Student: Which surface does this antibody Fv cover on the core-binding domain of phage P4 integrase?

The target sequence is: YTFEAIAREWHASNKRWSEDHRSRVLRYLELYIFPHIGSSDIRQLKTSHLLAPIKKVDASGKHDVAQRLQQRVTAIMRYAV

The starting binder is: VH: QVQLVQSGAEVKKPGSSVKVSCKASGGVSSADPISWVRQAPGQGLEWMGWIFLNGWYANYAQKFQGRVIITADESSNTAYMELNSLKSEDTAVYYCAKPPEFDEDSPSPTPEGALDIWGQGTMVTVSS VL: DIVLTQTPLSLPVSLGDQASISCRSSQSVVDRNGVNWLHWYLQKPGQSPKLLIYKASNRASGVPDRFSGSGSGTDFTLKISRVEAEDLGVYFCSQDVRVLVYTFGAGTKLELK

The predicted pose of the binder on its target:
Amino acid sequence: YTFEAIAREWHASNKRWSEDHRSRVLRYLELYIFPHIGSSDIRQLKTSHLLAPIKKVDASGKHDVAQRLQQRVTAIMRYAV
Amino acid sequence: QVQLVQSGAEVKKPGSSVKVSCKASGGVSSADPISWVRQAPGQGLEWMGWIFLNGWYANYAQKFQGRVIITADESSNTAYMELNSLKSEDTAVYYCAKPPEFDEDSPSPTPEGALDIWGQGTMVTVSS
Amino acid sequence: DIVLTQTPLSLPVSLGDQASISCRSSQSVVDRNGVNWLHWYLQKPGQSPKLLIYKASNRASGVPDRFSGSGSGTDFTLKISRVEAEDLGVYFCSQDVRVLVYTFGAGTKLELK
């Protein structure tokens, strides 16, 4: 499966968030992560591939967004194992 | 206090190209999306595409794929929209717009996706 | 593409009237989490559009409480409880259920009788 397919499955399994917050978590992945790695085979992704889009967001000054994206991507990768 | 300021009006001949600029100021991030939307006289709004101000990624409406080129210059916080092979149907006001800033941790609904900040518009007239 | 159909296209009113504008989408604009990615704008003559309502029912900053939005899925309504002169212009609905991929309704012109 692709990174995007696994990420959407992981997101569907999380039930702790309010409706708006759940939507926001997924929208940020759709905006910042999926364009770059979403179609990649998740088993072929290296740490450098995962960090590249996150580093771009951080360099923009959106440090809190970058930190949350890193937490989400890490959780998705753990879920995939 | 975020502002989008666009380049001036243009008159073009059919078959030529136009490039409209949109300069962002007042606390913008280089990972802020800038959308391009046009409005023909007396008509509705039509989305053309968007780009991050750092130029990292752009997305285009299918209708304009192949004719529109959206770029950005991060050093000047300026986005550009270039429309090629102009026809009289391309006569319109061209706007740039972006979503507002908001607290991502807000417990209340947040306005991501809503186009709250608009440039003043650039009239492009294509006359035969 | 998701088509947004607004009715009516022209709405003549007297000041103080209640006004109601409909927006119907060809496909659902509610995501799997229950959020409706439907927004409303007002464009006054010679001006850029101005955001009124986001995510179907949330008023943007500075928008008077006489504006309210409602609906879900494919059917949405903007209401103005007492029309004032500053409310005249063209109202658009818009959606971006796919992130930042927009479509717009054709507009509803709110004008004096």

Tutor: It covers a mostly helical face, from charged D20, R24 and R27 across hydrophobic L31, Y32 and P35 to K62 and R68. Target residues have no prefix, while H: and L: mark the binder's heavy and light chains, each numbered sequentially. All structures and outcomes here are predictions, not measurements.

Student: Is binding lower or higher after H:S106K + L:D31Q?

Tutor: Neither; predicted binding is essentially the same, so the starting design remains the current lead. L:Q31 loses the aspartate's hydrogen bond to S23, and L:N33 loses its bonds to R22 and S23. New bonds may compensate: the H:K106 backbone reaches R24, and H:S108 reaches D20 and R24.

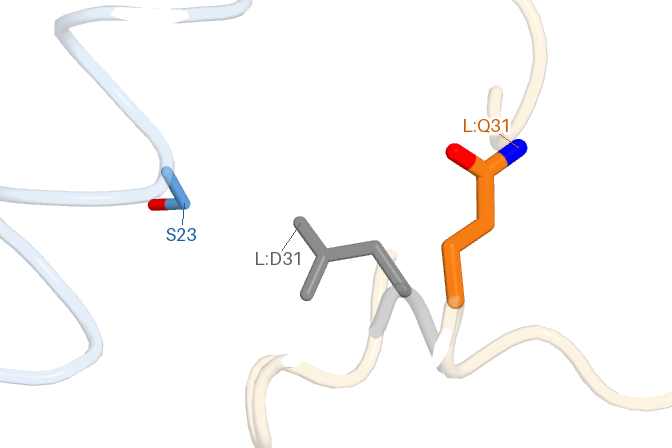
L:D31Q is shown beside S23, with the old side chain gray, the new one orange and target residues blue. These views use one predicted model apiece and draw its polar contacts as dashes; the text counts only contacts that most of the models share.

Student: Could H:F102M + L:V97Y + L:V99N give a tighter hold?

Tutor: No, the modelled hold is far looser. L:V99 lies against R27, E30 and L31, and asparagine trades that packing for hydrogen bonds to E4, R8 and E30. L:Y97 loses the backbone bond to R27. H:M102 gains contact with R27 and Y28, but apparently too little to compensate.

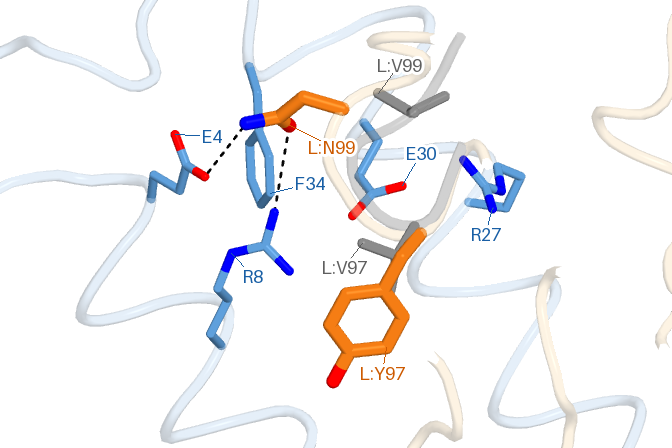
L:V99N and L:V97Y appear near E4, R8, R27 and E30, with the old binder laid onto the new pose.

Student: Is the H:S30I + H:S106N variant a better binder than the current lead?

Tutor: No, it is predicted to be poorer. H:I30 settles against S60 and the H:N106 backbone bonds to R24, where the serines hardly reach. However, H:T110 loses its backbone bond to D20 and its packing against R24, which may outweigh those gains.

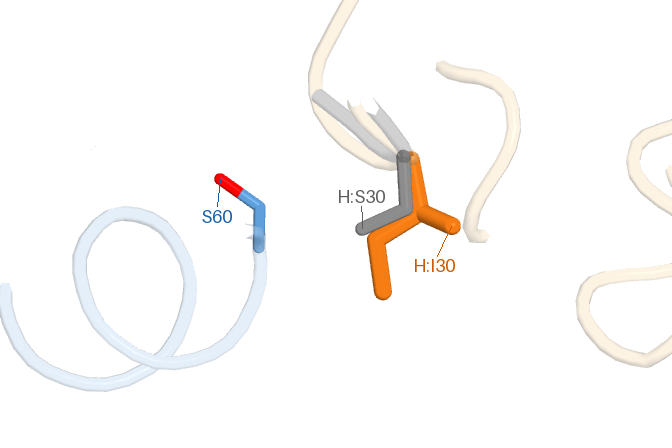
H:S30I is shown beside S60.

Student: Does H:S30D + H:F52Y + L:V35L cost us anything?

Tutor: Yes, computed binding drops. H:D30 gains contact with S60, and L:L35 with D20. But H:Y52 replaces phenylalanine's packing against L31 with a hydrogen bond to its backbone, and H:W50 loses L31 too. A polar bond may be a poor exchange on this hydrophobic patch.

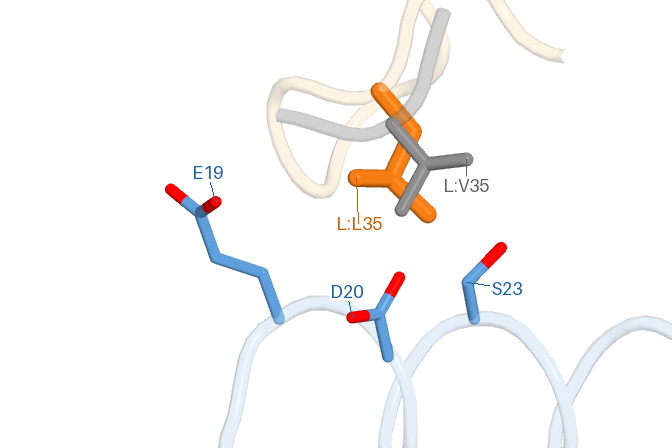
L:V35L is shown with E19, D20 and S23.

Student: True or false: L:V35E + L:W37Y + L:V97D binds less tightly than the current lead.

Tutor: True, far less tightly in the prediction, with no reliable pose to inspect. In the current lead, L:V35 touches E19 and S23, while L:W37 and L:V97 engage R27. The added negative charges might be repelled by E19, D20 or E30.

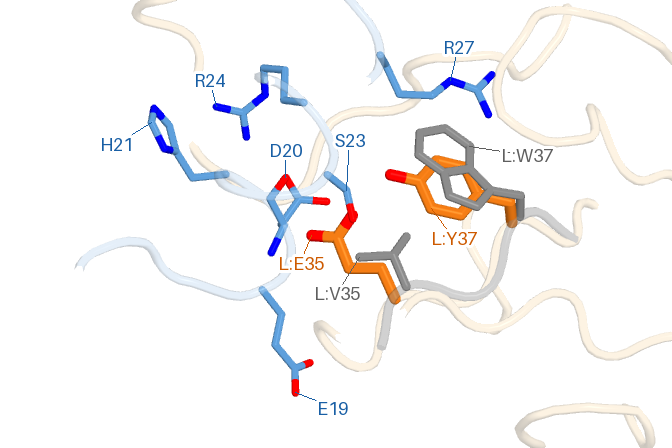
L:V35E and L:W37Y are laid onto the earlier design's pose near E19, D20, S23 and R27.

Student: Does binding go up or down with H:F52Y + L:L100R?

Tutor: Predicted binding goes sharply down, and no dependable pose emerges. H:F52 normally rests against L31 and Y32, and L:L100 lies at the edge of R27 and L31. An arginine there could repel R27, and both substitutions bring polar groups toward a hydrophobic surface.

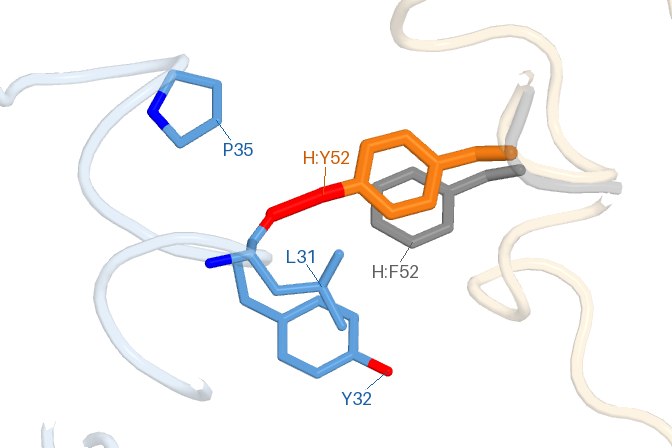
H:F52Y is shown with L31, Y32 and P35.

Student: Could H:S29G + L:V35W tighten the hold?

Tutor: No, the expected hold is much looser. Glycine lacks serine's hydroxyl, and the hydrogen bonds to S60 vanish along with the contact with K62. L:W35 adds contact with D20 and a bond to the E19 backbone, but H:T110 loses part of its grip. Either substitution could be responsible.

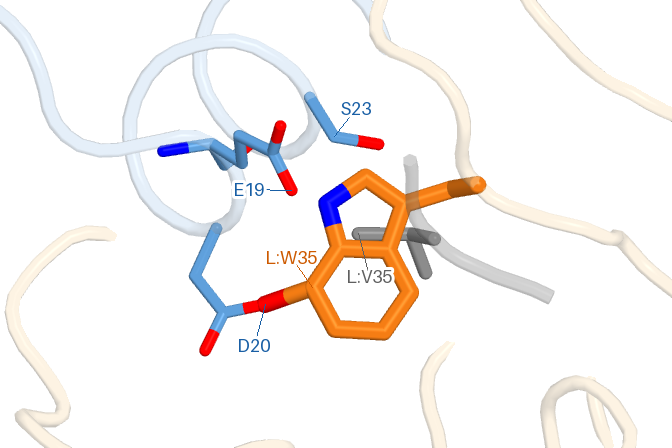
L:V35W is shown with E19, D20 and S23.

Student: Does H:Y57V + H:G113D + L:V99R make a better binder?

Tutor: No, a far poorer one by prediction, and its placement is uncertain. Valine may be too short to reach P35 as H:Y57 does. L:R99 puts positive charge where valine meets R27 and L31, and H:D113 adds a side chain near R27, where room may be limited.

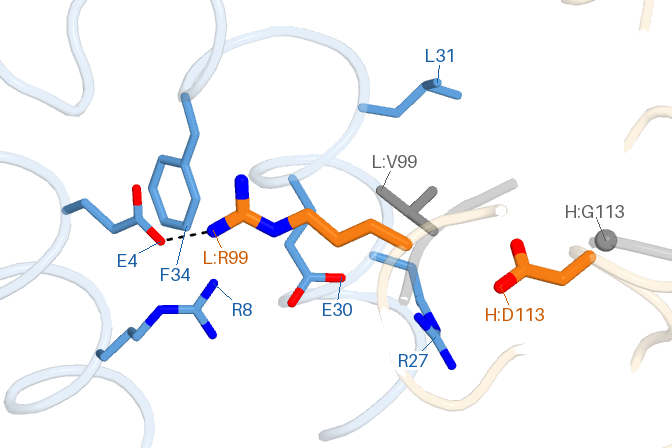
L:V99R and H:G113D appear with target residues including R8, R27, E30 and L31.

Student: Is there a binding cost to H:F52I + H:Y57F + H:S106R?

Tutor: Yes, modelled binding falls. H:I52 still meets L31 and Y32, H:F57 still meets P35, and H:R106 only grazes R24, as serine does. H:T110 loses its packing against R24 while H:E104 gains a salt bridge to R72, so the contacts don't clearly explain the result.

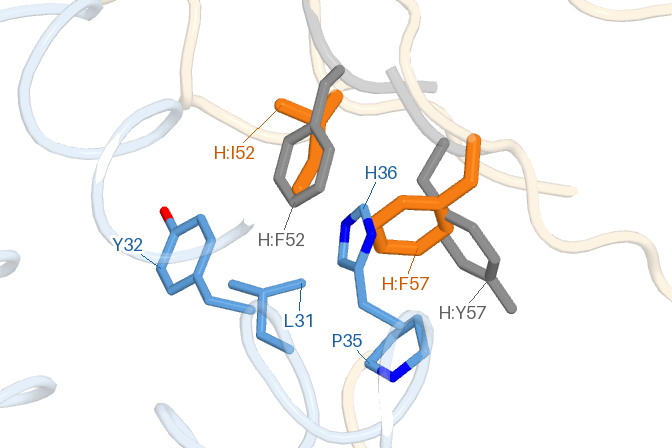
H:F52I and H:Y57F are shown with L31, Y32, P35 and H36.

Student: True or false: H:Y57L + H:P109K + L:D31Y weakens binding.

Tutor: True, it is predicted to be far weaker, and no trustworthy pose shows why. The variant removes the ring against P35, the aspartate bonded to S23, and a proline near D20 that may stiffen CDR-H3. Their effects can't be separated.

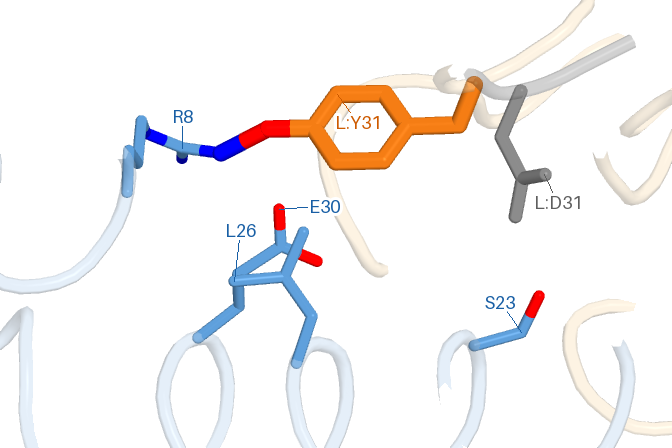
L:D31Y is shown with R8, S23, L26 and E30.

Student: Is binding lower or higher after H:F52Q + L:N33A + L:V35A?

Tutor: Much lower, as computed. H:Q52 gives up most of the ring's contact with L31 and Y32. L:A33 loses the hydrogen bonds to R22 and S23, and L:A35 scarcely reaches E19 and S23. Both chains seem to lose their close fit.

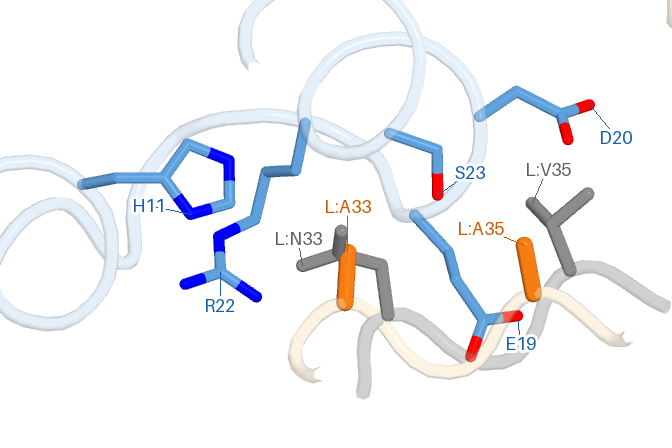
L:N33A and L:V35A appear near E19, D20, R22 and S23.

Student: Could H:S106A + H:T110Y + L:W37Y give a tighter hold?

Tutor: Yes, the predicted hold is tighter, and this variant becomes the current lead. H:Y110 gives up threonine's side-chain hydrogen bonds but keeps the backbone bond to D20 and the packing against R24; aromatic rings often suit arginine's flat charged group. The H:A106 backbone gains a bond to R24. L:Y37 stays against R27 and adds a bond to S23, while H:Y57 and H:F102 pick up contacts with L31. No single substitution can take the credit.

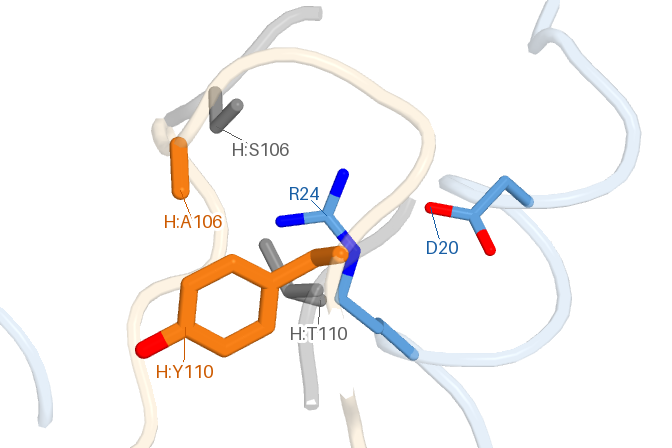
H:T110Y and H:S106A are shown with D20 and R24.

Student: Does adding H:G113N + L:V99I make a better binder than this new lead?

Tutor: No, it is expected to be poorer. H:N113 bonds to R27, which glycine only brushes, and L:I99 extends valine's packing to L31. Yet H:Y57 loses L31 and H36, and H:D103 loses its backbone bond to R24. The extra bulk may shift neighbouring loops.

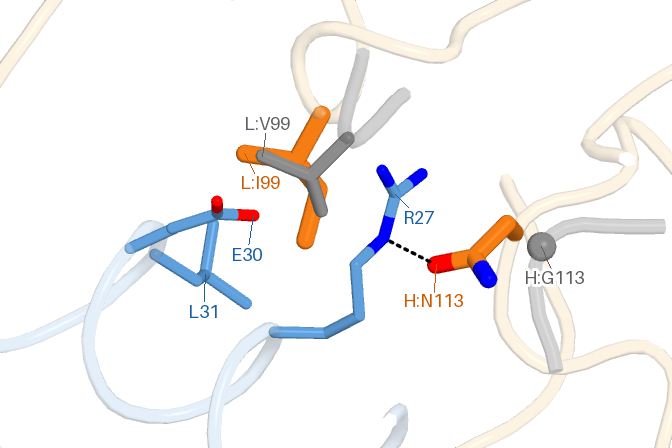
L:V99I and H:G113N are shown with R27, E30 and L31.

Student: Does H:D103E + L:D31Y cost us anything?

Tutor: No, it gains predicted binding and becomes the current lead. H:E103 keeps the same backbone bonds to R24 and Y28. Where L:D31 bonds to S23, tyrosine spreads across S23, L26, R27 and E30 and hydrogen-bonds to E30. L:R32 also gains contacts with R8 and L26, though L:Y37 loses its bond to S23. Broader packing is a plausible cause, but L:D31Y is not isolated, and it also occurs in a much poorer variant with different partners.

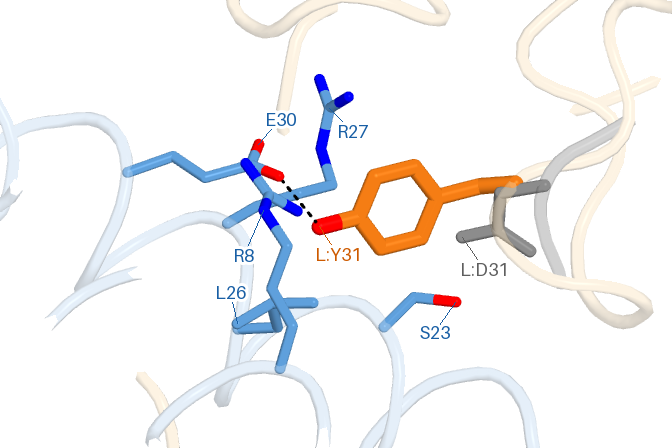
L:D31Y is shown with R8, S23, L26, R27 and E30.

Student: True or false: H:D105W + H:G113Y + L:D96Q binds less tightly than the current lead.

Tutor: True, by a wide computed margin, with no convincing pose. The variant removes the charges behind the salt bridges from H:D105 to R68 and from L:D96 to R27. That probably hurts, and a ring replacing H:G113 may also crowd R27.

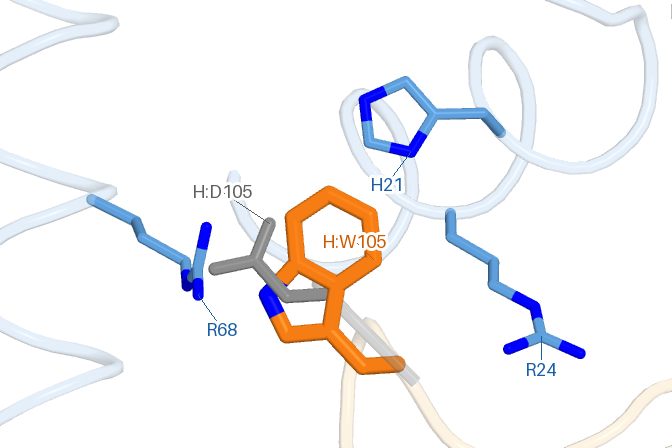
H:D105W is shown with H21, R24 and R68.

Student: Is binding lower or higher after H:D105N + L:Y31I + L:R32L?

Tutor: Lower, in the prediction. Neutral H:N105 loses the R68 salt bridge. L:I31 only skims L26, giving up tyrosine's broad contact and its bond to E30. L:L32 touches A12 in place of arginine's bonds to H11 and the R8 backbone. Any of these losses could contribute.

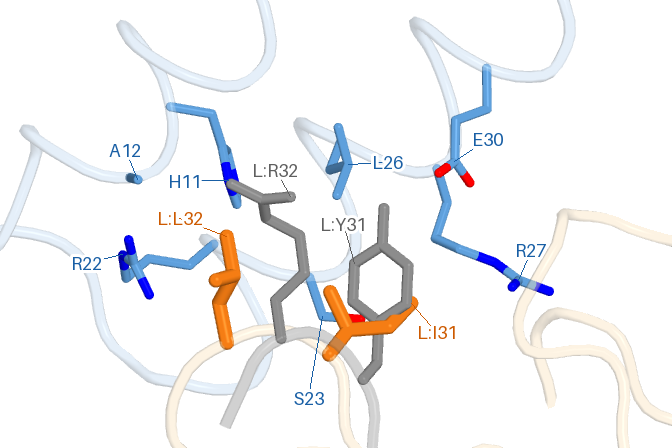
L:R32L and L:Y31I appear near H11, A12, S23, L26 and E30.

Student: Which design comes out best overall?

Tutor: The predictions favor the starting design with H:D103E + H:S106A + H:T110Y + L:D31Y + L:W37Y.

Its sequence is: VH: QVQLVQSGAEVKKPGSSVKVSCKASGGVSSADPISWVRQAPGQGLEWMGWIFLNGWYANYAQKFQGRVIITADESSNTAYMELNSLKSEDTAVYYCAKPPEFEEDAPSPYPEGALDIWGQGTMVTVSS VL: DIVLTQTPLSLPVSLGDQASISCRSSQSVVYRNGVNYLHWYLQKPGQSPKLLIYKASNRASGVPDRFSGSGSGTDFTLKISRVEAEDLGVYFCSQDVRVLVYTFGAGTKLELK

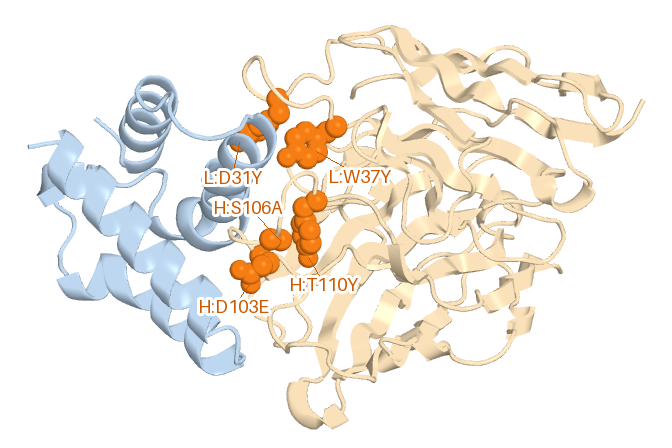
The final complex shows the target pale blue and the binder pale orange, with side chains that differ from the start as orange spheres.

Student: So what does this target want from a binder?

Tutor: The predictions favor acidic side chains facing its basic ones: H:D32 at K62, H:E104 and H:D105 at R68, and L:D96 and H:E112 at R27. They favor aromatic rings over the patch around L31, Y32, P35 and H36, supplied by H:W50, H:F52, H:W56, H:Y57 and H:F102. Along the helix from D20 to E30, the best design adds tyrosines at H:110, L:31 and L:37, while the CDR-H3 backbone bonds to R24. At the edge, a small hydroxyl-bearing residue, H:S29, suits S60.

The predictions disfavor removing the salt bridges at H:D105 and L:D96, replacing H:F52, enlarging H:G113, or exchanging the compact L:V35 and L:V99. Those warnings come from combined substitutions, so each is tentative. Extra contacts often come with poorer predicted binding when established ones are lost, so judge each substitution across the whole interface.